The target is a recombinase family protein from Eubacteriales.

Target sequence: MQQNTKSSPRVWLYARLPGDELGTLNQLNFLRLRANLQNCTIVGTSIDTHRGWLHRSGYREMMRHVKSGDVDQVHICRLGTISHSSSFLYRFFRLLSLHHVIACAAEVSLASCAGYYRFAHKAEQYALRNGLSLPW

Starting nanobody, numbered sequentially along the chain: EVQLVESGGGLVQAGGSLRLSCVASGIITSNSALAWYRQPPGNERDWVATIFRSGTSYADSVKGRFTVSRDNAKNTLYLQMNSLEPEDTATYYCWDFKRGIWGQGTLVTVSS

Structure prediction before any mutation:
């Protein structure tokens, strides 16, 4: 009898709401609830609560695990809190794609879906403008 | 790998005080975010207080009566509960936001 070999996705939860540490922690709890309802295996979590790339230790911790192959998915509330910079978004999507990791935004409203598309499109446009490979 | 163990619960009369402890078997740093929740008998688990890097926050029902603090050298979270009321009767749990783990709980009973 063939054994069901589909394992649960290994996921990293990342939350960021600059200037609102309690809100960021609440986002993390929401992501954890959602990941558990989806039967994901949570391999780690991190947060960033301040503006600026120097205050991105939570992001860097996440990316270390993405690069080491520990992660199948990154769960975030929305892509806009990662960055509004098209060059940052390009590097983000490219690193995830290179390591076979999927970004999953937890924000589920129709407006949030449009926001997700807009940020993915910004990464694509950055690549085209600079003669780079597409980030996926 | 990390466990949380609550202690300090017991029976106390209304108006009394009690201090709960939550000891972590792993490293707790000043950057760790920890919380107290409580579950009254027959009810859902309710948030009580959170301590995080930049401060603390409290549920409205406990503001001014409860104080959350921590001692990172001892890997311990505290909840000082003053002016206890019968509605504070519950099993109290600590929660680690980063690791997503609960302690086993400690029962607090406030008699009138």
């Amino acid at each position: 009898m063939q054994q069901n070999t589909k394992s649960s996705p290994r996921v990293w939860l990342y939350a960021r709401l600059p200037g609102d540490e309690l809100g960021t922690l609440n986002q993390l709890n929401f992501l954890r609830l959602r990941a558990n309802l989806q039967n994901c295996t949570i391999v780690g979590t991190s947060i960033d609560t301040h503006r600026g790339w120097l205050h991105r230790s939570g992001y860097r911790e996440m990316m270390r695990h993405v690069k080491s192959g520990d992660v199948d998915q990154v769960h975030i509330c929305r892509l806009g809190t990662i960055s509004h910079s098209s060059s940052f978004l390009y590097r983000f999507f490219r690193l995830l794609s290179l390591h076979h990791v999927i970004a999953c935004a937890a924000e589920v409203s129709l407006a949030s879906c449009a926001g997700y598309y807009r940020f993915a499109h910004k990464a694509e446009q950055y690549a085209l403008r600079n003669g780079l490979s597409l980030p996926w | 790998e990390v466990q949380l163990v609550e202690s300090g619960g017991g029976l106390v009369q209304a108006g009394g005080s009690l201090r709960l402890s939550c000891v972590a078997s792993g490293i707790i740093t000043s950057n760790s975010a920890l919380a107290w929740y409580r579950q009254p008998p027959g009810n859902e688990r309710d948030w009580v207080a959170t301590i995080f890097r930049s401060g603390t926050s409290y549920a409205d029902s406990v503001k001014g009566r409860f104080t959350v603090s921590r001692d990172n050298a001892k890997n311990t979270l505290y909840l000082q509960m003053n002016s206890l009321e019968p509605e504070d009767t519950a099993t109290y749990y600590c929660w680690d936001f980063k690791r997503g783990i609960w302690g086993q709980g400690t029962l607090v009973t406030v008699s009138s």

Nothing here has been tested at the bench, and all structures and effects on binding are computed predictions.

## Trial 1: S57M

The edit S57M lengthens a serine in the nanobody's CDR2 that only grazes target L22. Relative to the starting design, it is predicted to be harmful. The variant has no reliable modelled pose, so its contacts are unknown, although a methionine may be too bulky for this edge of the interface. The starting design remains the current lead.

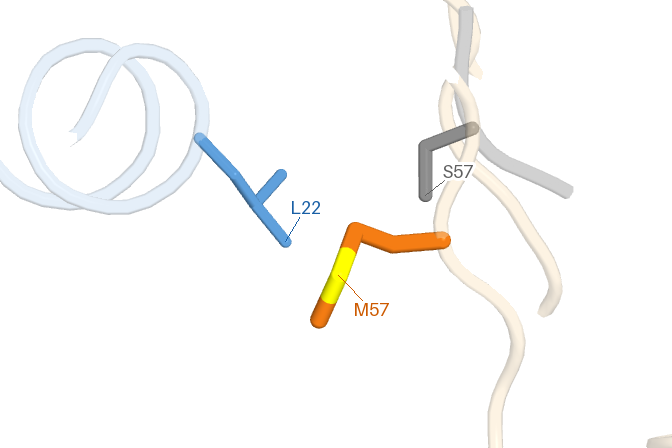
The S57M edit beside target L22, with the old side chain in gray, the new one in orange and the target in blue. These views use one predicted model apiece and draw its polar contacts as dashes; only those that persist from model to model count as bonds in the text.

## Trial 2: F52I

Binder F52, also in CDR2, rests against E21, L22 and L25 in a helical part of the target. F52I replaces its ring with a branched aliphatic group. The change is predicted to be harmful and is not kept. The model cannot place the variant with confidence. Isoleucine is hydrophobic, but it is shorter and branches next to the backbone, so it may fit this surface poorly.

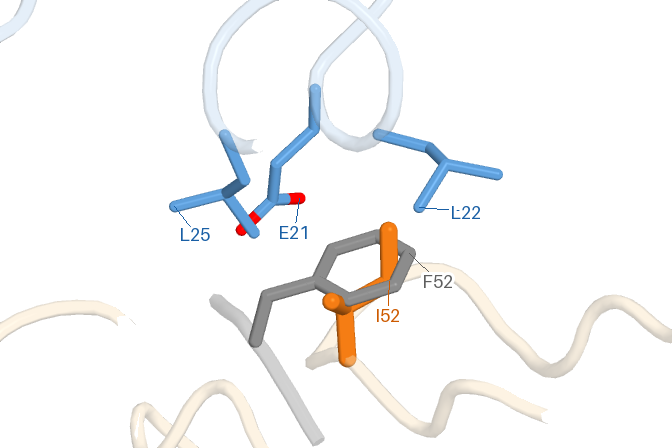
The F52I edit with target E21, L22 and L25.

## Trial 3: F52M

F52M exchanges the same ring, which covers target E21, L22 and L25, for an unbranched, sulfur-containing chain. This edit is predicted to be helpful, and the variant becomes the current lead. M52 keeps the contacts of the phenylalanine, and nearby binder S54 now also packs against target E21. A flexible methionine probably molds itself to the leucines while letting the loop settle closer.

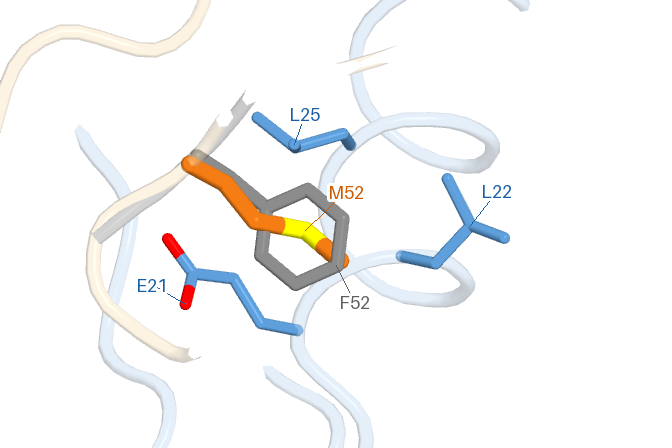
The F52M edit among target E21, L22 and L25.

## Trial 4: K98L

In CDR3, binder K98 makes backbone hydrogen bonds with target R32 and T45, a further hydrogen bond to the T45 backbone, and a salt bridge with target E61. K98L removes its charge. The edit is predicted to be harmless but brings no clear gain, so the current lead keeps its lysine. L98 retains the backbone bonds, gives up the other polar contacts and packs against target I47. The new hydrophobic contact may roughly offset the loss.

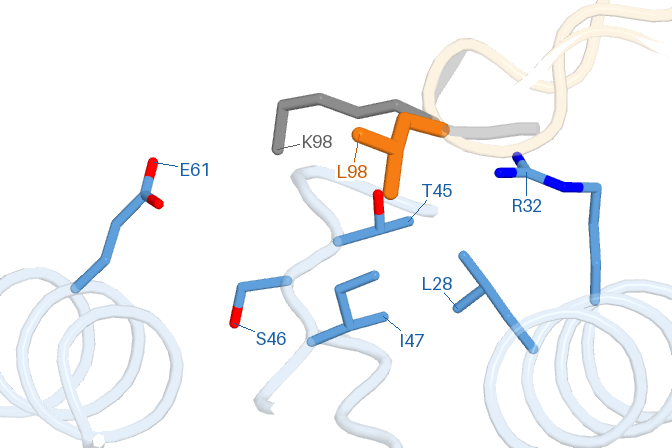
The K98L edit with target L28, R32, T45, S46, I47 and E61.

## Trial 5: S54D

Binder S54 lies against target E21 and hydrogen-bonds to it through both backbone and side chain. S54D puts a carboxylate in place of the hydroxyl. The result is predicted to be very harmful, and the edit is dropped. No dependable pose emerges. The likely cause is that aspartate cannot donate the hydroxyl's hydrogen bond and instead brings a negative charge up to a glutamate.

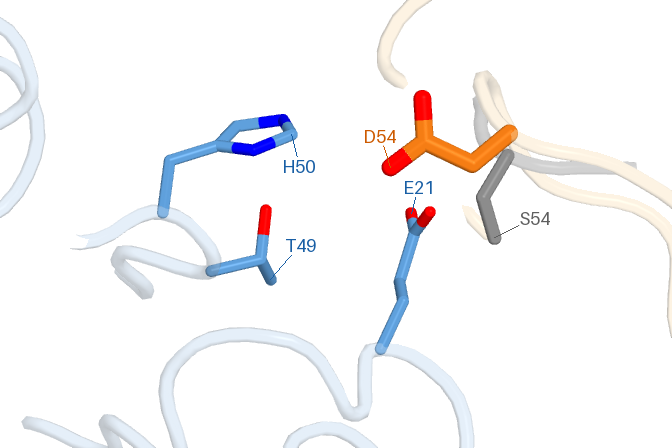
The S54D variant laid onto the earlier design's pose, with target E21, T49 and H50.

## Trial 6: G100K

G100K adds a long, positive side chain to a CDR3 glycine that makes only glancing contact with target R32. It is predicted to be strongly harmful, leaving the current lead unchanged. The variant's placement is uncertain. Lysine could crowd or repel the arginine, or the loop may need a backbone conformation that glycine adopts more easily than other residues.

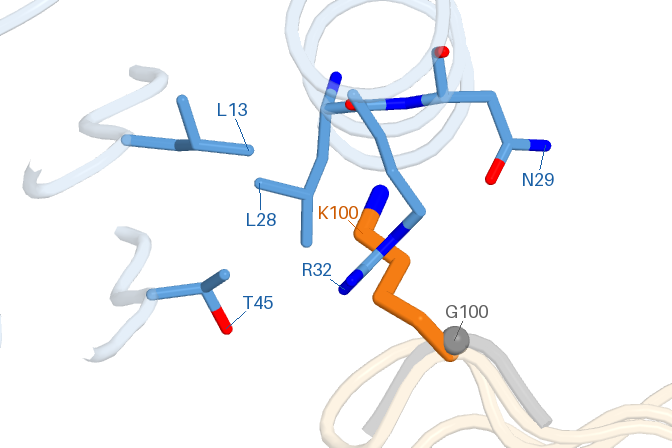
The G100K variant superimposed on the earlier pose, with target L13, L28, N29, R32 and T45.

## Trial 7: M52T

M52T substitutes a small, polar residue for the binder methionine that spans target E21, L22 and L25. The edit is predicted to be highly harmful, and methionine stays. The model finds no convincing arrangement for this complex. Threonine shares the short reach and early branching of isoleucine and is less hydrophobic, which could explain why both fall short where phenylalanine and methionine serve.

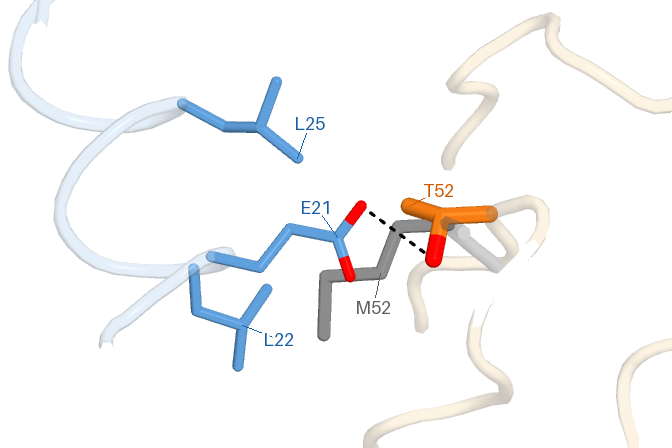
The M52T edit facing target E21, L22 and L25.

## Trial 8: R53L+S54A+S57P

R53L+S54A+S57P alters CDR2 at several points. In the current lead, R53 has a backbone hydrogen bond with target E21 and also bonds to target T49, S54 bonds to and packs against E21, and S57 brushes target L22. Together the edits are predicted to be very harmful, and none is retained. With no trustworthy pose, the cause is open. Losing the polar groups at binder positions 53 and 54 could matter, as could the backbone constraint of proline.

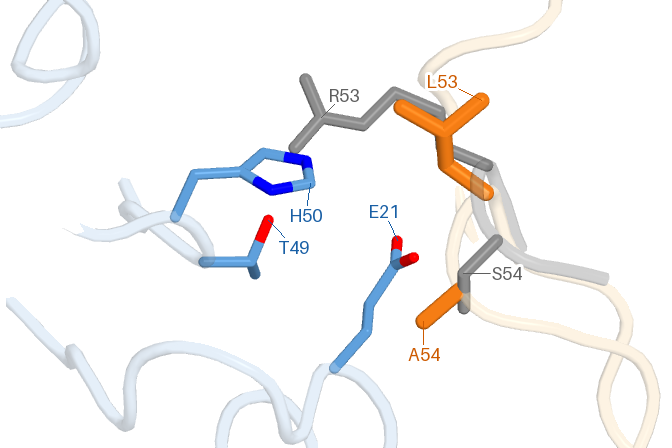
R53L and S54A in the variant laid onto the earlier pose, with target E21, T49 and H50.

## Trial 9: R99N

Binder R99 sits in CDR3 at the fringe of the interface, just touching target R32. R99N makes it shorter and neutral. The substitution is predicted to be helpful and joins M52 in the current lead. N99 touches R32 just as lightly, so the contacts do not explain the gain. Relief of repulsion between the arginines is one possibility.

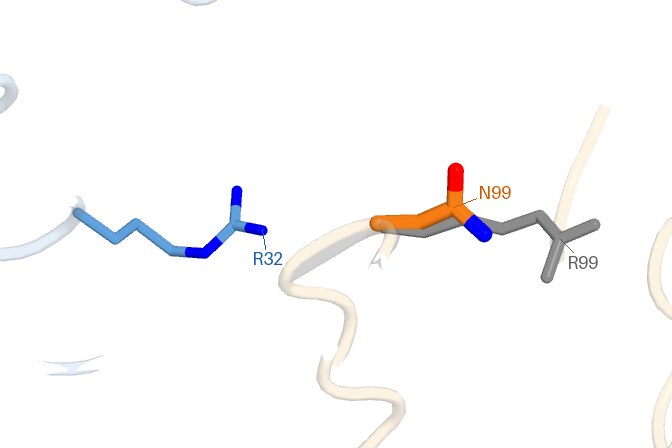
The R99N edit near target R32.

## Trial 10: A33P

A33P introduces a proline into CDR1, where the binder's alanine packs against target L25. This change is predicted to be severely harmful and is not carried into the next trial. P33 still meets L25, but in CDR3 binder K98 loses its salt bridge with target E61. Proline may shift the way the loops sit on the target, although the contacts alone do not account for so large an effect.

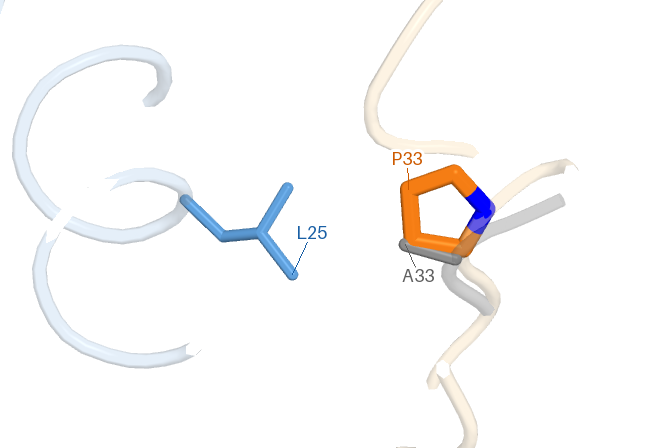
The A33P edit against target L25.

## Trial 11: K98L

K98L is now made in a design that carries N99. As before, the binder lysine bonds to target R32 and T45 and pairs with target E61. This time the edit is predicted to be harmful, so K98 is kept. Leucine again preserves the backbone bonds and reaches target I47 at the expense of the lysine's other contacts. Since the exchange looks the same as in trial 4, the contacts leave the difference unexplained. Perhaps the charge at position 98 matters more once the adjacent arginine is gone.

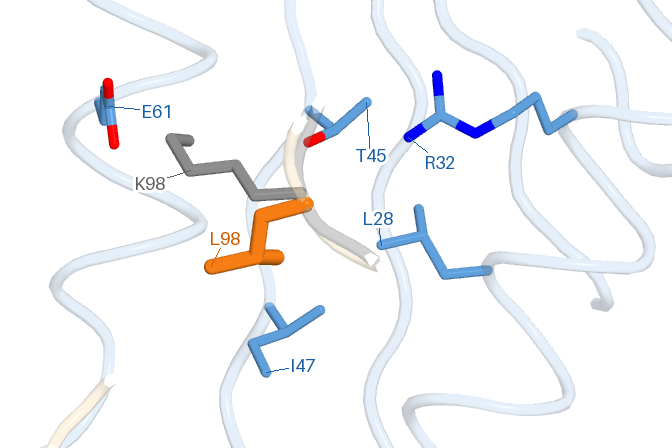
The K98L edit with target L28, R32, T45, I47 and E61.

## Trial 12: K98N

K98N offers a short, neutral amide in place of the binder lysine that links target R32, T45 and E61. It is predicted to be very harmful, and the current lead stands. No well-defined pose is obtained. Asparagine probably provides neither the reach and charge of lysine nor the hydrophobic packing with which leucine can partly compensate.

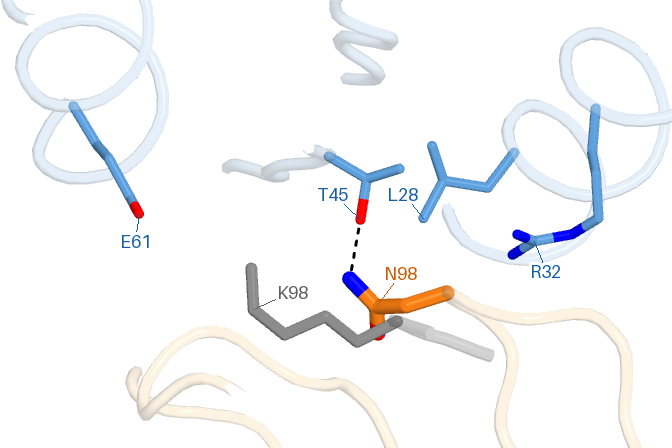
The K98N edit with target L28, R32, T45 and E61.

## Trial 13: F97L

Binder F97 in CDR3 lies against target L25 and N29 and makes a backbone hydrogen bond with target R32. F97L keeps the position hydrophobic but removes the ring. The edit is predicted to be strongly harmful and is discarded. The model cannot settle on a binding mode, which suggests that leucine is a poor substitute for a broad, flat face over this stretch of helix.

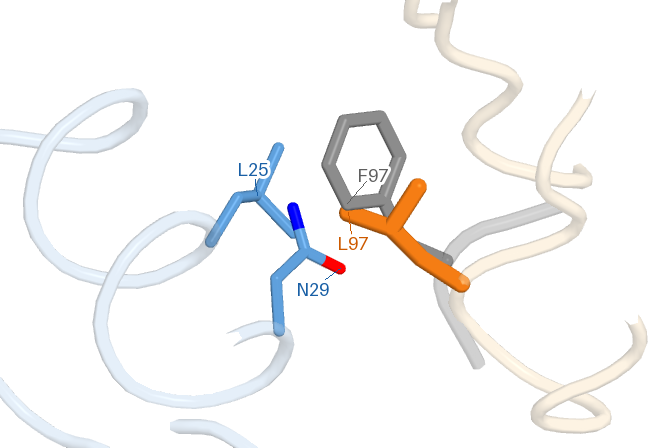
The F97L edit beside target L25 and N29.

## Trial 14: F97L+K98S+N99R

F97L+K98S+N99R changes consecutive CDR3 residues. Binder F97 contacts target L25, N29 and R32, K98 engages target R32, T45 and E61, and N99 skims R32. The combination is predicted to be highly harmful, so the current lead is unaltered. Its pose is unreliable. F97L was already damaging alone and N99R reverses an earlier gain, so nothing separate can be concluded about K98S.

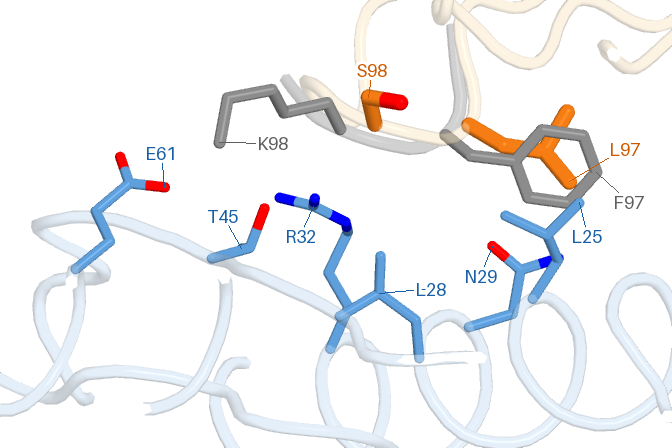
K98S and F97L in the variant overlaid on the earlier pose, with target L25, L28, N29, R32, T45 and E61.

## Trial 15: F97W

F97W enlarges the binder ring that covers target L25 and N29, at the residue whose backbone bonds with target R32. This too is predicted to be very harmful, and phenylalanine is retained. The variant cannot be positioned with any certainty. Taken with F97L, the result suggests a site selective for shape, where leucine covers too little and the fused rings of tryptophan need too much room.

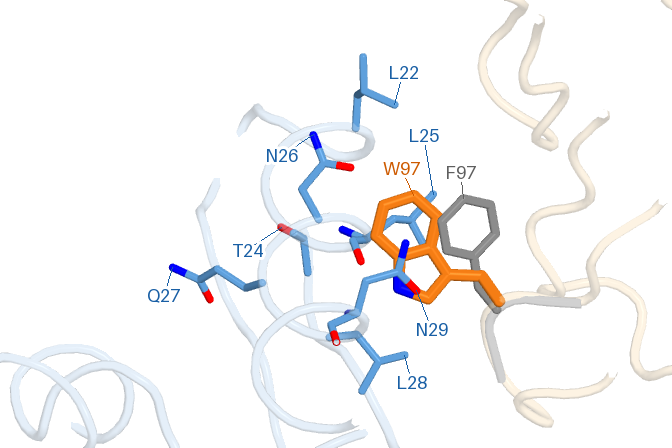
The F97W variant laid onto the earlier pose, with target L22, T24, L25, N26, Q27, L28 and N29.

## Trial 16: N99D

N99D gives a negative charge, with little change in size, to the binder asparagine that lightly touches target R32. The edit is predicted to be harmful, and N99 stays. D99 remains in marginal contact and forms no salt bridge with the arginine. The contacts offer no explanation, but since asparagine outperforms both arginine and aspartate, the position may prefer a neutral side chain.

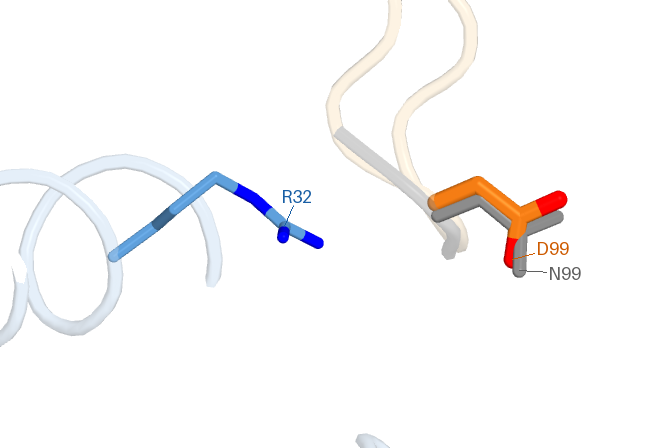
The N99D edit near target R32.

## Trial 17: A33P+R53S+F97Y

A33P+R53S+F97Y involves every CDR. Binder A33 packs against target L25, R53 has a backbone hydrogen bond with target E21, and F97 covers target L25 and N29 while bonding through the backbone with target R32. The set is predicted to be helpful and is carried forward whole. Each new residue keeps its predecessor's contacts, while binder K98 loses its salt bridge with target E61, so the contacts do not reveal the source of the gain. Tyrosine plausibly fits because it preserves the phenyl ring, but no edit can be credited individually. A33P was very harmful alone, so its effect either depends on its companions or is outweighed by them.

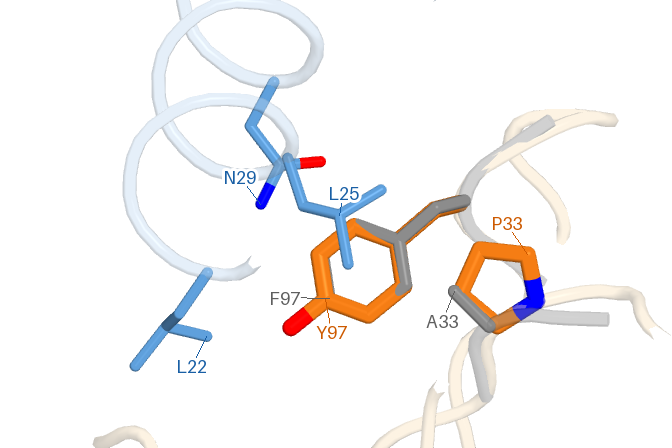
The F97Y and A33P edits with target L22, L25 and N29.

## What the target asks of a binder

The best design overall carries A33P+F52M+R53S+F97Y+R99N. It has a confidently modelled interface and is predicted to bind far better than the starting nanobody.

Final sequence: EVQLVESGGGLVQAGGSLRLSCVASGIITSNSPLAWYRQPPGNERDWVATIMSSGTSYADSVKGRFTVSRDNAKNTLYLQMNSLEPEDTATYYCWDYKNGIWGQGTLVTVSS

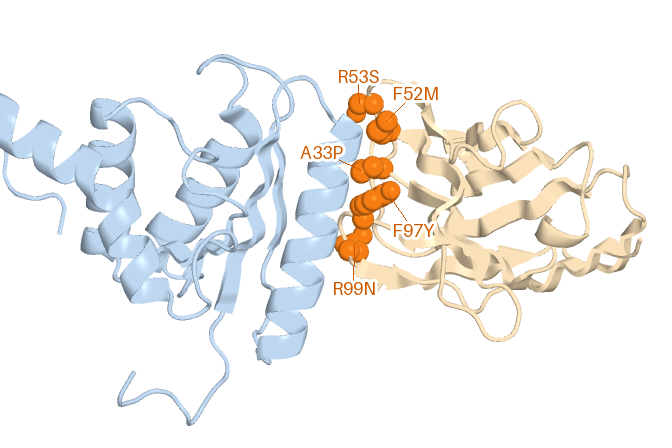
The whole final complex, with the target in pale blue, the binder in pale orange and the side chains that differ from the start as orange spheres.

The predictions favor a binder that covers target L22 and L25 with well-fitted hydrophobic groups and makes hydrogen bonds on either side. In the final model, binder W47, T50 and M52 meet L22, while P33, M52 and Y97 meet L25. On one side, binder S53 and S54 bond to target E21. On the other, binder Y37 and W95 bond to target N29, and Y97 and K98 make backbone bonds with target R32, with K98 also holding target T45. Binder positions 37, 47, 50 and 95 are never varied, so their preferences are unknown.

The favored side chains are a long, flexible hydrophobe at binder position 52, serine at 54, a single aromatic ring at 97 and a neutral amide at 99. Lysine is the safest choice at 98, even though the best design does without its salt bridge, and the small S57 and G100 are best left alone. The predictions argue against short, branched residues at 52, an acid facing target E21, leucine or tryptophan at 97, asparagine at 98 and a charge at 99. They support proline at 33 only in the company of S53 and Y97.